The target was a copper-binding protein, with this sequence: MKTYLKPLLAALALTATPTLPALAHHSYSMFDMNKMIELKATVTRFKWQNPHAFIEADVAIPNGTEHWAIEMTSPNNLIQSGWKRTSLKPGDKVTLYVHPLRSGARGGSYAGVRFADGSTLGEVK

The starting binder was a nanobody, numbered sequentially along its chain: QVQLVESGGGLVQAGGSLRLSCAASGSTSSIYYMGWYRQAPGKQRELVAAIFGEAAPSYADSVKGRFTLSRDNAKNTVYLQMNSLKPEDTAVYYCNVGNGRDYWGQGTQVTVSS

Folding the sequences together gives this model.
Amino acid sequence: MKTYLKPLLAALALTATPTLPALAHHSYSMFDMNKMIELKATVTRFKWQNPHAFIEADVAIPNGTEHWAIEMTSPNNLIQSGWKRTSLKPGDKVTLYVHPLRSGARGGSYAGVRFADGSTLGEVK
Amino acid sequence: QVQLVESGGGLVQAGGSLRLSCAASGSTSSIYYMGWYRQAPGKQRELVAAIFGEAAPSYADSVKGRFTLSRDNAKNTVYLQMNSLKPEDTAVYYCNVGNGRDYWGQGTQVTVSS
């Protein structure tokens, strides 16, 4: 006579549910540093400010212009790169070389400039 | 660190309007990129509207003339006014801000019924 008695008295107090790992947080530069675009532009404002200077400009397009903002580094870093507060003024015609926003919004990170007299700062083509 | 609070989503009939808000808090100095993205089921996340610095807002072609982006810099808040809504606008809408790092909100559902 074979008697199988298995008392299941194990109250399994499962106090923790397994959690799936959270998806990796997307942490990346908003600028596409692998691209550089050329912008034919007329400066509307040169903002010499911390923590970032900005070039605001009207960029030529087939049916007129569109306004862009170009982020630069700090004024102290720019001085070490040959920039001055007076390097640009409203109305200056320049060619800007920028790393564009990945989103395609009207902006980018400064890489280089060609001034109207042909002189340059930074990376130019 | 930046935290984002999205609001204003919901269910609306085609042709209706909604206003989305995204308020940024925390280390909000140097936030100069703010935008809205959307993702429908089975589709890639796509840009809806964005603003960078003092540049004019950019819009996806599918929403131009119907959606208006605005911002309140004093409150670190961006708004998306969505008019003339279509069933194709149904998606989860995400706020995205940048200051050298990308920050994303949790998303708010917009559902447009026909």

Every structure and verdict here came from computational prediction, and none from measurement.

## Mutant 1: F52W and D102F

We began with F52W in the binder's CDR2 and D102F in its CDR3, a pair that the calculation disfavored. One substitution enlarged an aromatic ring, and the other traded a negative charge for a hydrophobic group. Neither the starting design nor this mutant could be placed reliably on the target, so there were no contacts to explain the difference. The starting design remained our reference, the best design so far.

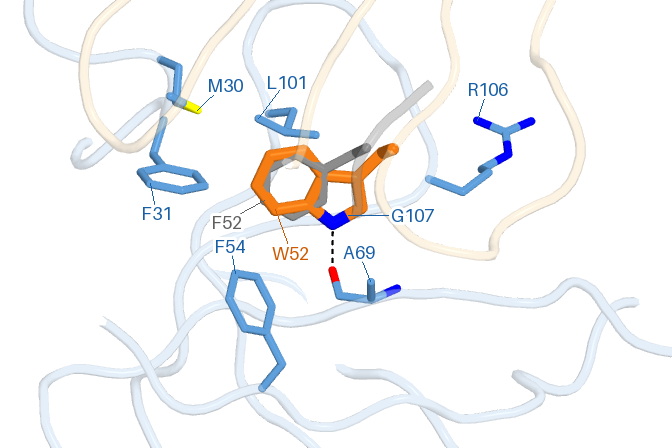
Binder substitution F52W, with the old side chain in gray, the new one in orange, and target residues including F31, A69 and L101 in blue. Throughout, dashed lines are the polar contacts of just the one model drawn; some don't hold up in repeat predictions, and the text doesn't count them.

## Mutant 2: S30D and Y32F

Next came S30D and Y32F, both in CDR1, and the calculation was essentially indifferent. This mutant did have a defined position, with binder D30 against target P51 and binder F32 against target M30, F54 and E71. A phenyl ring seemed a reasonable partner for methionine and phenylalanine, but those contacts brought no clear advantage, and neither substitution was kept.

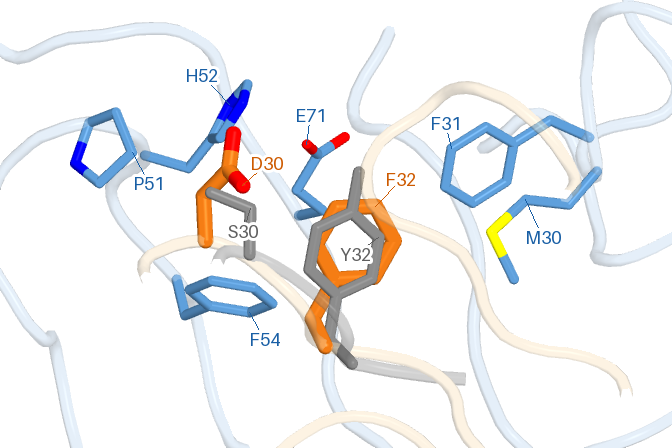
Binder substitutions S30D and Y32F, shown with target M30, P51, F54 and E71.

## Mutant 3: E54R

Reversing a charge in CDR2 with E54R was disfavored. A negative carboxylate gave way to a longer, positive side chain. It would have been tempting to blame electrostatics, but the binder's placement was uncertain both before and after, so no particular charge pair could be held responsible.

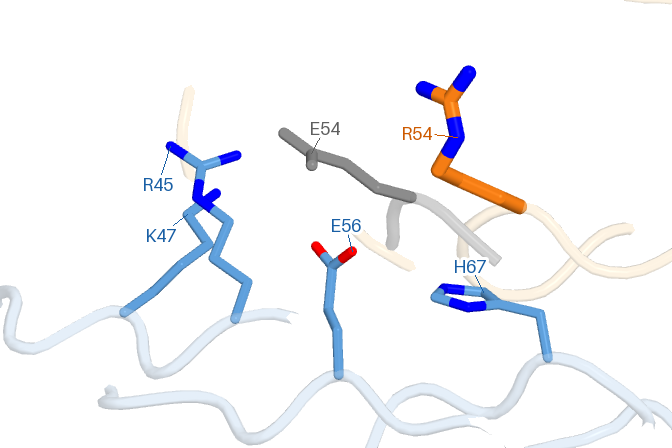
Binder substitution E54R, shown with target R45, K47, E56 and H67.

## Mutant 4: Y33R

The calculation also disfavored Y33R, in CDR1. Here a flat aromatic side chain became a flexible, charged one. Once again the model found no dependable arrangement of the two proteins, leaving open whether the cost lay in losing the ring or adding the charge.

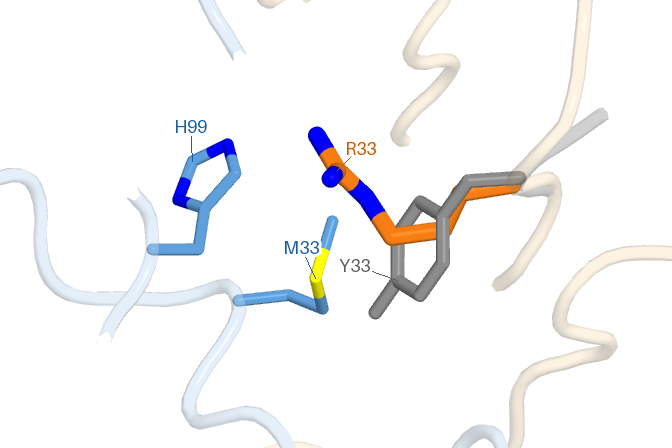
Binder substitution Y33R beside target M33 and H99, with the old binder superimposed on the new pose.

## Mutant 5: F52L and S58A

Back in CDR2, F52L together with S58A was disfavored relative to the reference. Leucine kept binder position 52 hydrophobic but removed its ring, while alanine took away the hydroxyl at position 58. With the docking still unresolved, neither loss could be tied to a contact.

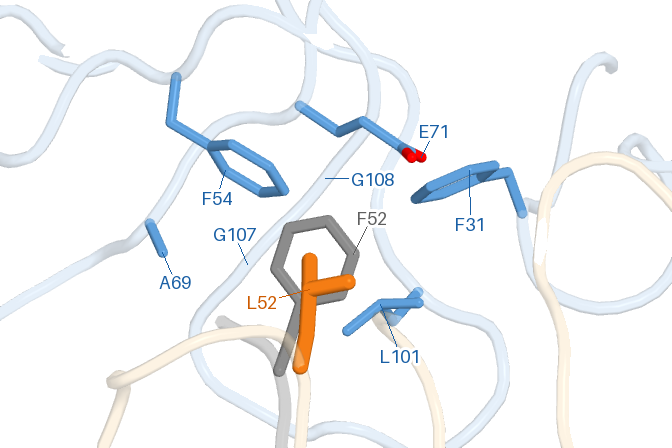
Binder substitution F52L, shown with target F31, F54, A69 and L101.

## Mutant 6: Y33F

Y33F, which removed just a hydroxyl from CDR1, was neither favored nor disfavored. The binder still had no trustworthy position on the target. Set beside Y33R, the result hinted that keeping a ring here was easier to tolerate, though it said little about the hydroxyl's value in a formed interface. The starting design stayed as the reference.

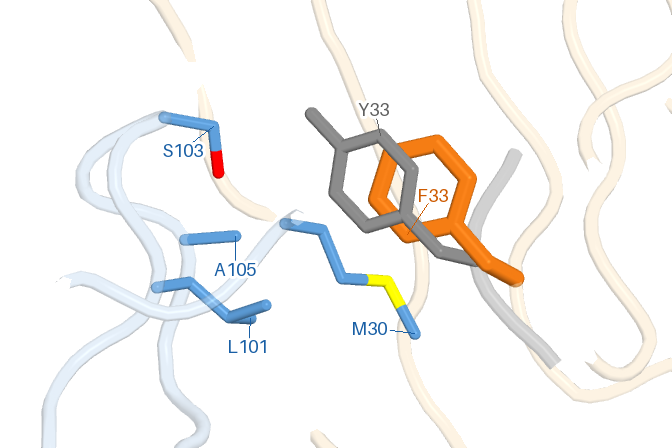
Binder substitution Y33F, shown with target M30, L101, S103 and A105.

## Mutant 7: A56Q

The single substitution A56Q, in CDR2, was strongly favored by the calculation. Where the alanine version had no settled placement, binder Q56 now rested against target H67 and R106. Its backbone formed a hydrogen bond with the backbone of target H67, and its side chain made another to that same residue's backbone.

Target H67 lay in a strand, and pairing with a strand's exposed backbone is a common way to align a loop. Alanine has the same backbone groups, so the gain plausibly came from glutamine's longer side chain helping to hold that alignment. This mutant became the reference.

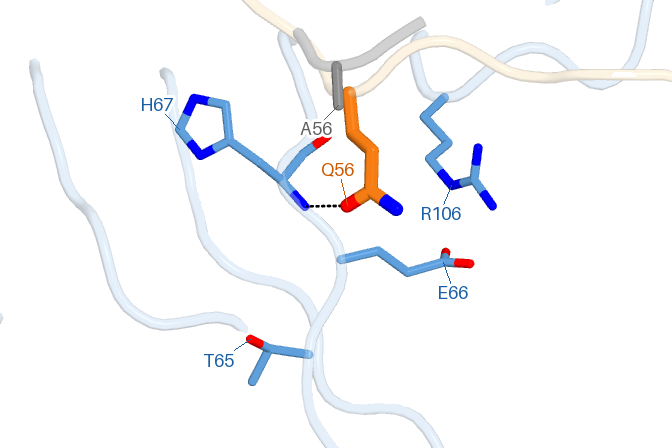
Binder substitution A56Q, shown with target T65, E66, H67 and R106.

## Mutant 8: G53L and Q56W

On that background, the calculation favored G53L with Q56W, both in CDR2. Binder G53 had only grazed target A69, whereas L53 nestled against both A69 and F54 of the target. Binder W56 kept the backbone pairing with target H67 and lay along target T65, E66 and H67, giving up glutamine's extra hydrogen bond and its contact with target R106.

Nearby, binder Y32 gained contact with target E71, while binder F52 lost its contacts with target F54 and E71. Covering a hydrophobic patch and laying a broad ring along the strand could each have helped, but their contributions were not separated. Both went into the new reference.

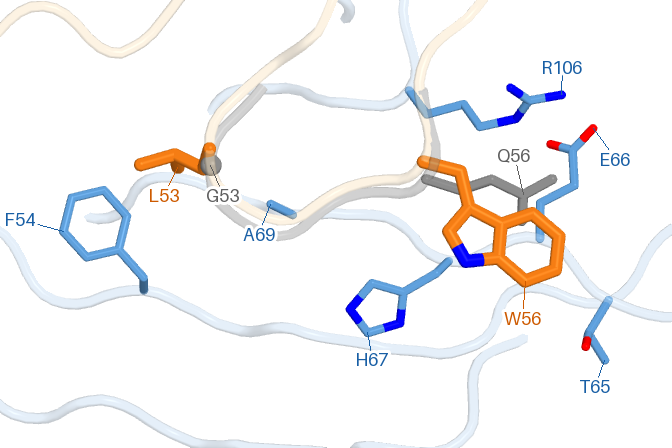
Binder substitutions G53L and Q56W, shown with target F54, T65, E66, H67 and A69.

## Mutant 9: P57E and G98M

Combining P57E in CDR2 with G98M in CDR3 was strongly disfavored. In the reference, the backbone of binder P57 hydrogen-bonded to target R106, and binder G98 brushed target M30. The mutant could no longer be docked with confidence. Losing proline's rigidity may have loosened CDR2, or methionine may have fitted poorly where glycine had been; the pair did not tell us which.

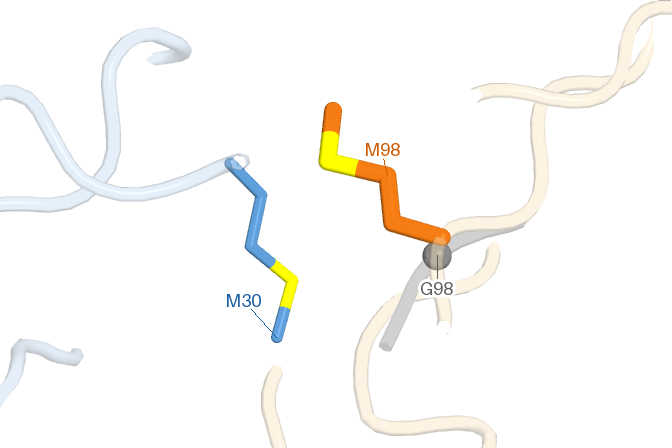
Binder substitution G98M beside target M30, with the mutant superimposed on the earlier design's pose.

## Mutant 10: W56L

W56L, made alone in CDR2, was heavily disfavored by the calculation. Tryptophan had covered target T65, E66 and H67 and paired with the H67 backbone. Leucine held no consistent contact with the target, and the binder adopted a different orientation.

Hydrophobicity alone was evidently not enough. Glutamine and tryptophan both supported the backbone pairing, while alanine and leucine did not, which suggested a need for a side chain with enough reach to lie along the strand.

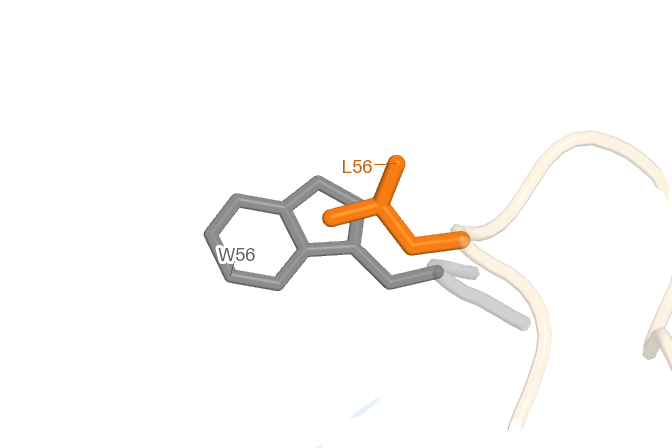
Binder substitution W56L, with the old binder superimposed on the new pose and no target residue near enough to draw.

## Mutant 11: A50L and F52V

The CDR2 pair A50L and F52V was disfavored by a wide margin. Binder L50 made fuller contact with target A105 than alanine had. However, binder F52 had reached target M30, F31, A69, L101 and G107, and valine retained only A69.

The binder shifted, its Y33 losing both packing and a hydrogen bond with target S103, and its A55 leaving target R106. A small branched residue probably could not fill the ring's place, although extra bulk at position 50 might also have displaced the binder.

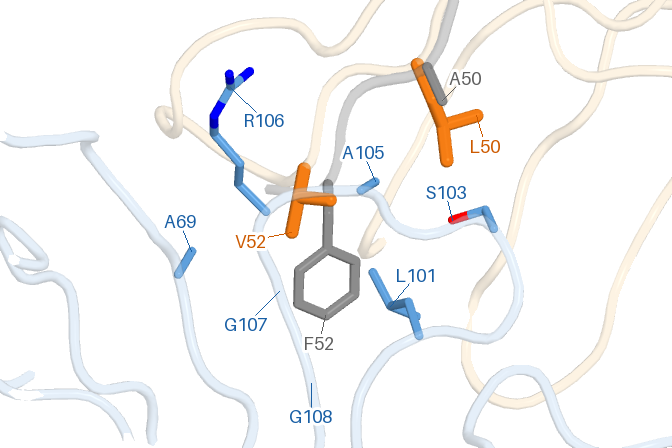
Binder substitutions A50L and F52V, shown with target A69, L101, S103, A105 and G107.

## Mutant 12: N99Y

With N99Y in CDR3, the calculation showed no real preference. Binder N99 had been just within reach of target M30, while tyrosine settled against target M30 and H52 and hydrogen-bonded to that histidine. These additions did not explain the neutral outcome, a useful reminder that a fuller-looking interface need not be predicted to bind better. The reference kept its asparagine.

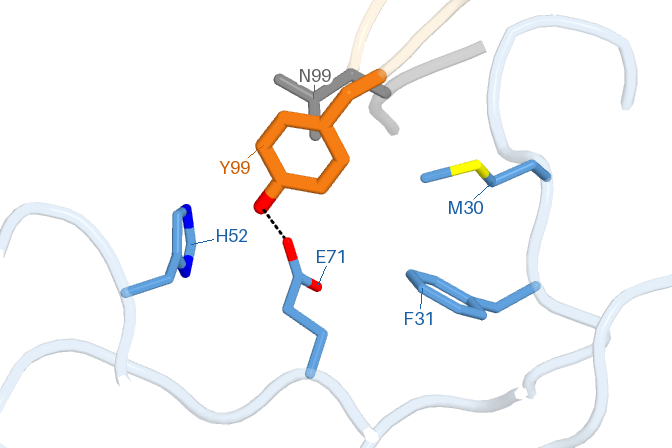
Binder substitution N99Y, shown with target M30, F31, H52 and E71.

## Mutant 13: L53I

L53I exchanged one isomer for another in CDR2, and the calculation strongly disfavored it. Both side chains contacted target F54 and A69, and binder Y32 even gained a hydrogen bond to target E71, so the contacts alone gave no explanation. The binder did move, however. Isoleucine branches closer to the backbone than leucine, and that shape may have forced the loop into a less suitable position. Leucine stayed.

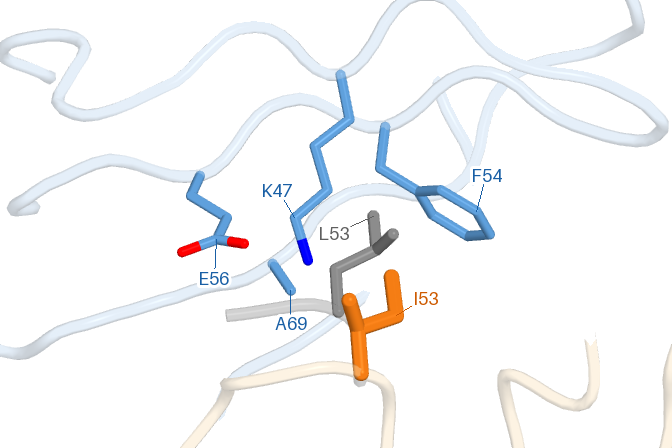
Binder substitution L53I, shown with target K47, F54, E56 and A69.

## Mutant 14: Y33M and F52N

Y33M in CDR1 and F52N in CDR2 were, as a pair, sharply disfavored. Binder Y33 had lain against target M30, L101 and S103, with a hydrogen bond to the serine. Binder F52 had shared target M30 and L101 and extended to F31, A69 and G107.

With both rings gone, the model lost any reliable placement. The two aromatics seemed to have covered a largely nonpolar surface together, one that polar asparagine would suit poorly, but the damage could not be assigned to either substitution alone.

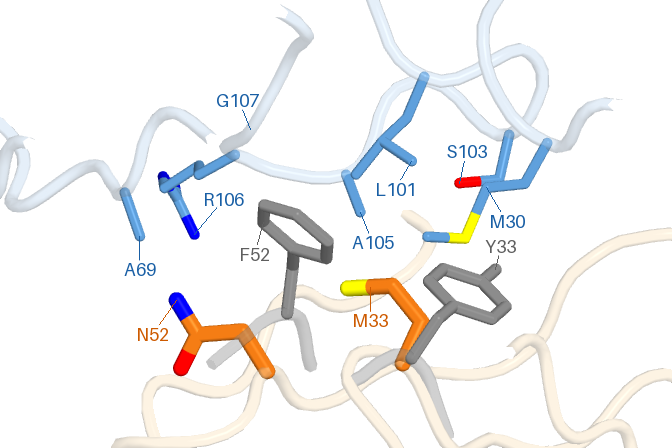
Binder substitutions Y33M and F52N beside target M30, A69, L101 and S103, with the mutant superimposed on the earlier design's pose.

## Mutant 15: A55Q

The calculation strongly disfavored A55Q, in CDR2. Alanine had tucked against target W68 and R106, and glutamine replaced that packing with a hydrogen bond to the R106 backbone.

As the binder shifted, its S30 met target P51, and its Y32 gained contact with target M30 and a hydrogen bond to target E71. In exchange, binder Y33 lost its hold on target S103, and binder F52 separated from target F31. The likely lesson was that position 55 had room for only a small side chain, and that new hydrogen bonds did not repay the disruption.

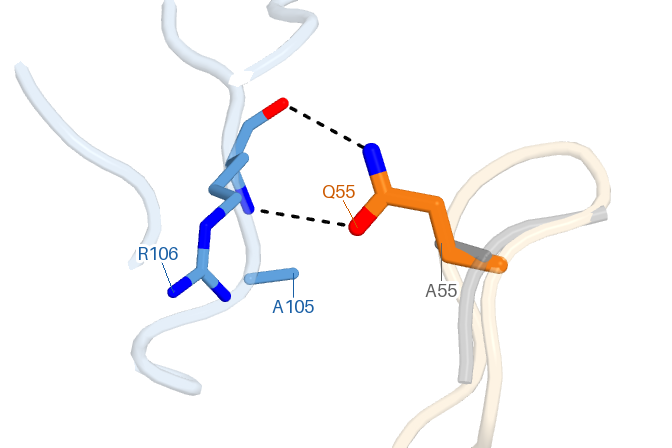
Binder substitution A55Q beside target A105 and R106, with the old binder superimposed on the new pose.

## Mutant 16: Y32T and G98V

Y32T in CDR1, combined with G98V in CDR3, was favored by the calculation. Binder Y32 had leaned on target H52, F54 and E71, whereas threonine only skimmed target M30 and E71. Meanwhile, binder V98 turned glycine's glancing contact with target M30 into real packing.

A compact hydrophobic group against methionine offered one plausible explanation, and relief from a bulky tyrosine offered another. Neither substitution was tested alone, and both were carried forward.

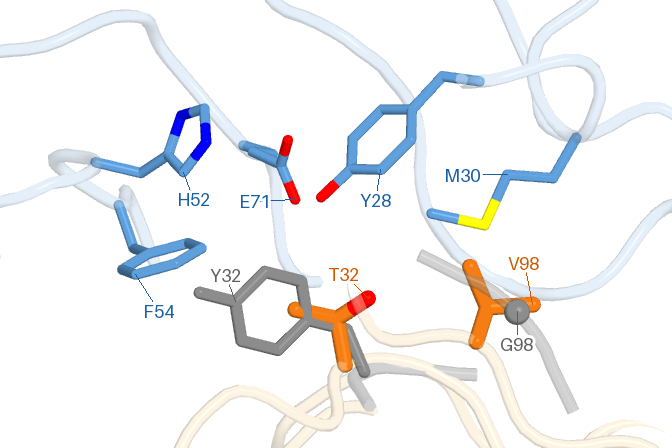
Binder substitutions Y32T and G98V, shown with target Y28, M30, H52, F54 and E71.

## What the predictions favored

The best design overall was mutant 16, which carried Y32T, G53L, A56W and G98V. It was strongly favored over the start and had a confidently predicted interface.

Its sequence was: QVQLVESGGGLVQAGGSLRLSCAASGSTSSITYMGWYRQAPGKQRELVAAIFLEAWPSYADSVKGRFTLSRDNAKNTVYLQMNSLKPEDTAVYYCNVVNGRDYWGQGTQVTVSS

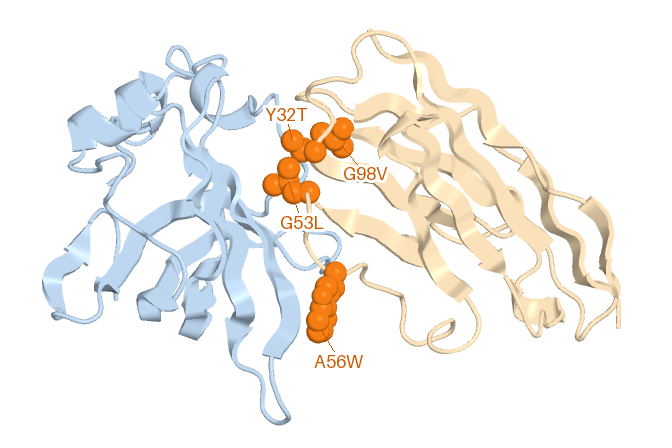
The whole final complex, with the target in pale blue, the binder in pale orange, and side chains that differ from the start as orange spheres.

So what did this target want? Above all, the predictions favored a CDR2 fitted closely to its strands and the neighboring loop. Binder W56 lay against target E66 and H67 and paired with the H67 backbone, a bond that glutamine also supported. Binder L53 covered target F54 and A69, and the small binder A55 fitted against target W68 and R106. Binder P57 and S58 added hydrogen bonds to that arginine.

Around this segment, the favored designs kept two aromatics: binder F52 against target F31, A69, L101 and G107, and binder Y33 against target M30, L101 and S103. A binder valine at 98, touching target M30, was preferred in combination with threonine at 32.

As for what to avoid in the binder, the predictions argued most directly against isoleucine at 53, glutamine at 55 and leucine at 56. They also disfavored every mutant that removed the ring at 33 or 52, as well as P57E paired with G98M. They favored side chains shaped to preserve the seating of CDR2, and extra contacts elsewhere did not make up for disturbing it.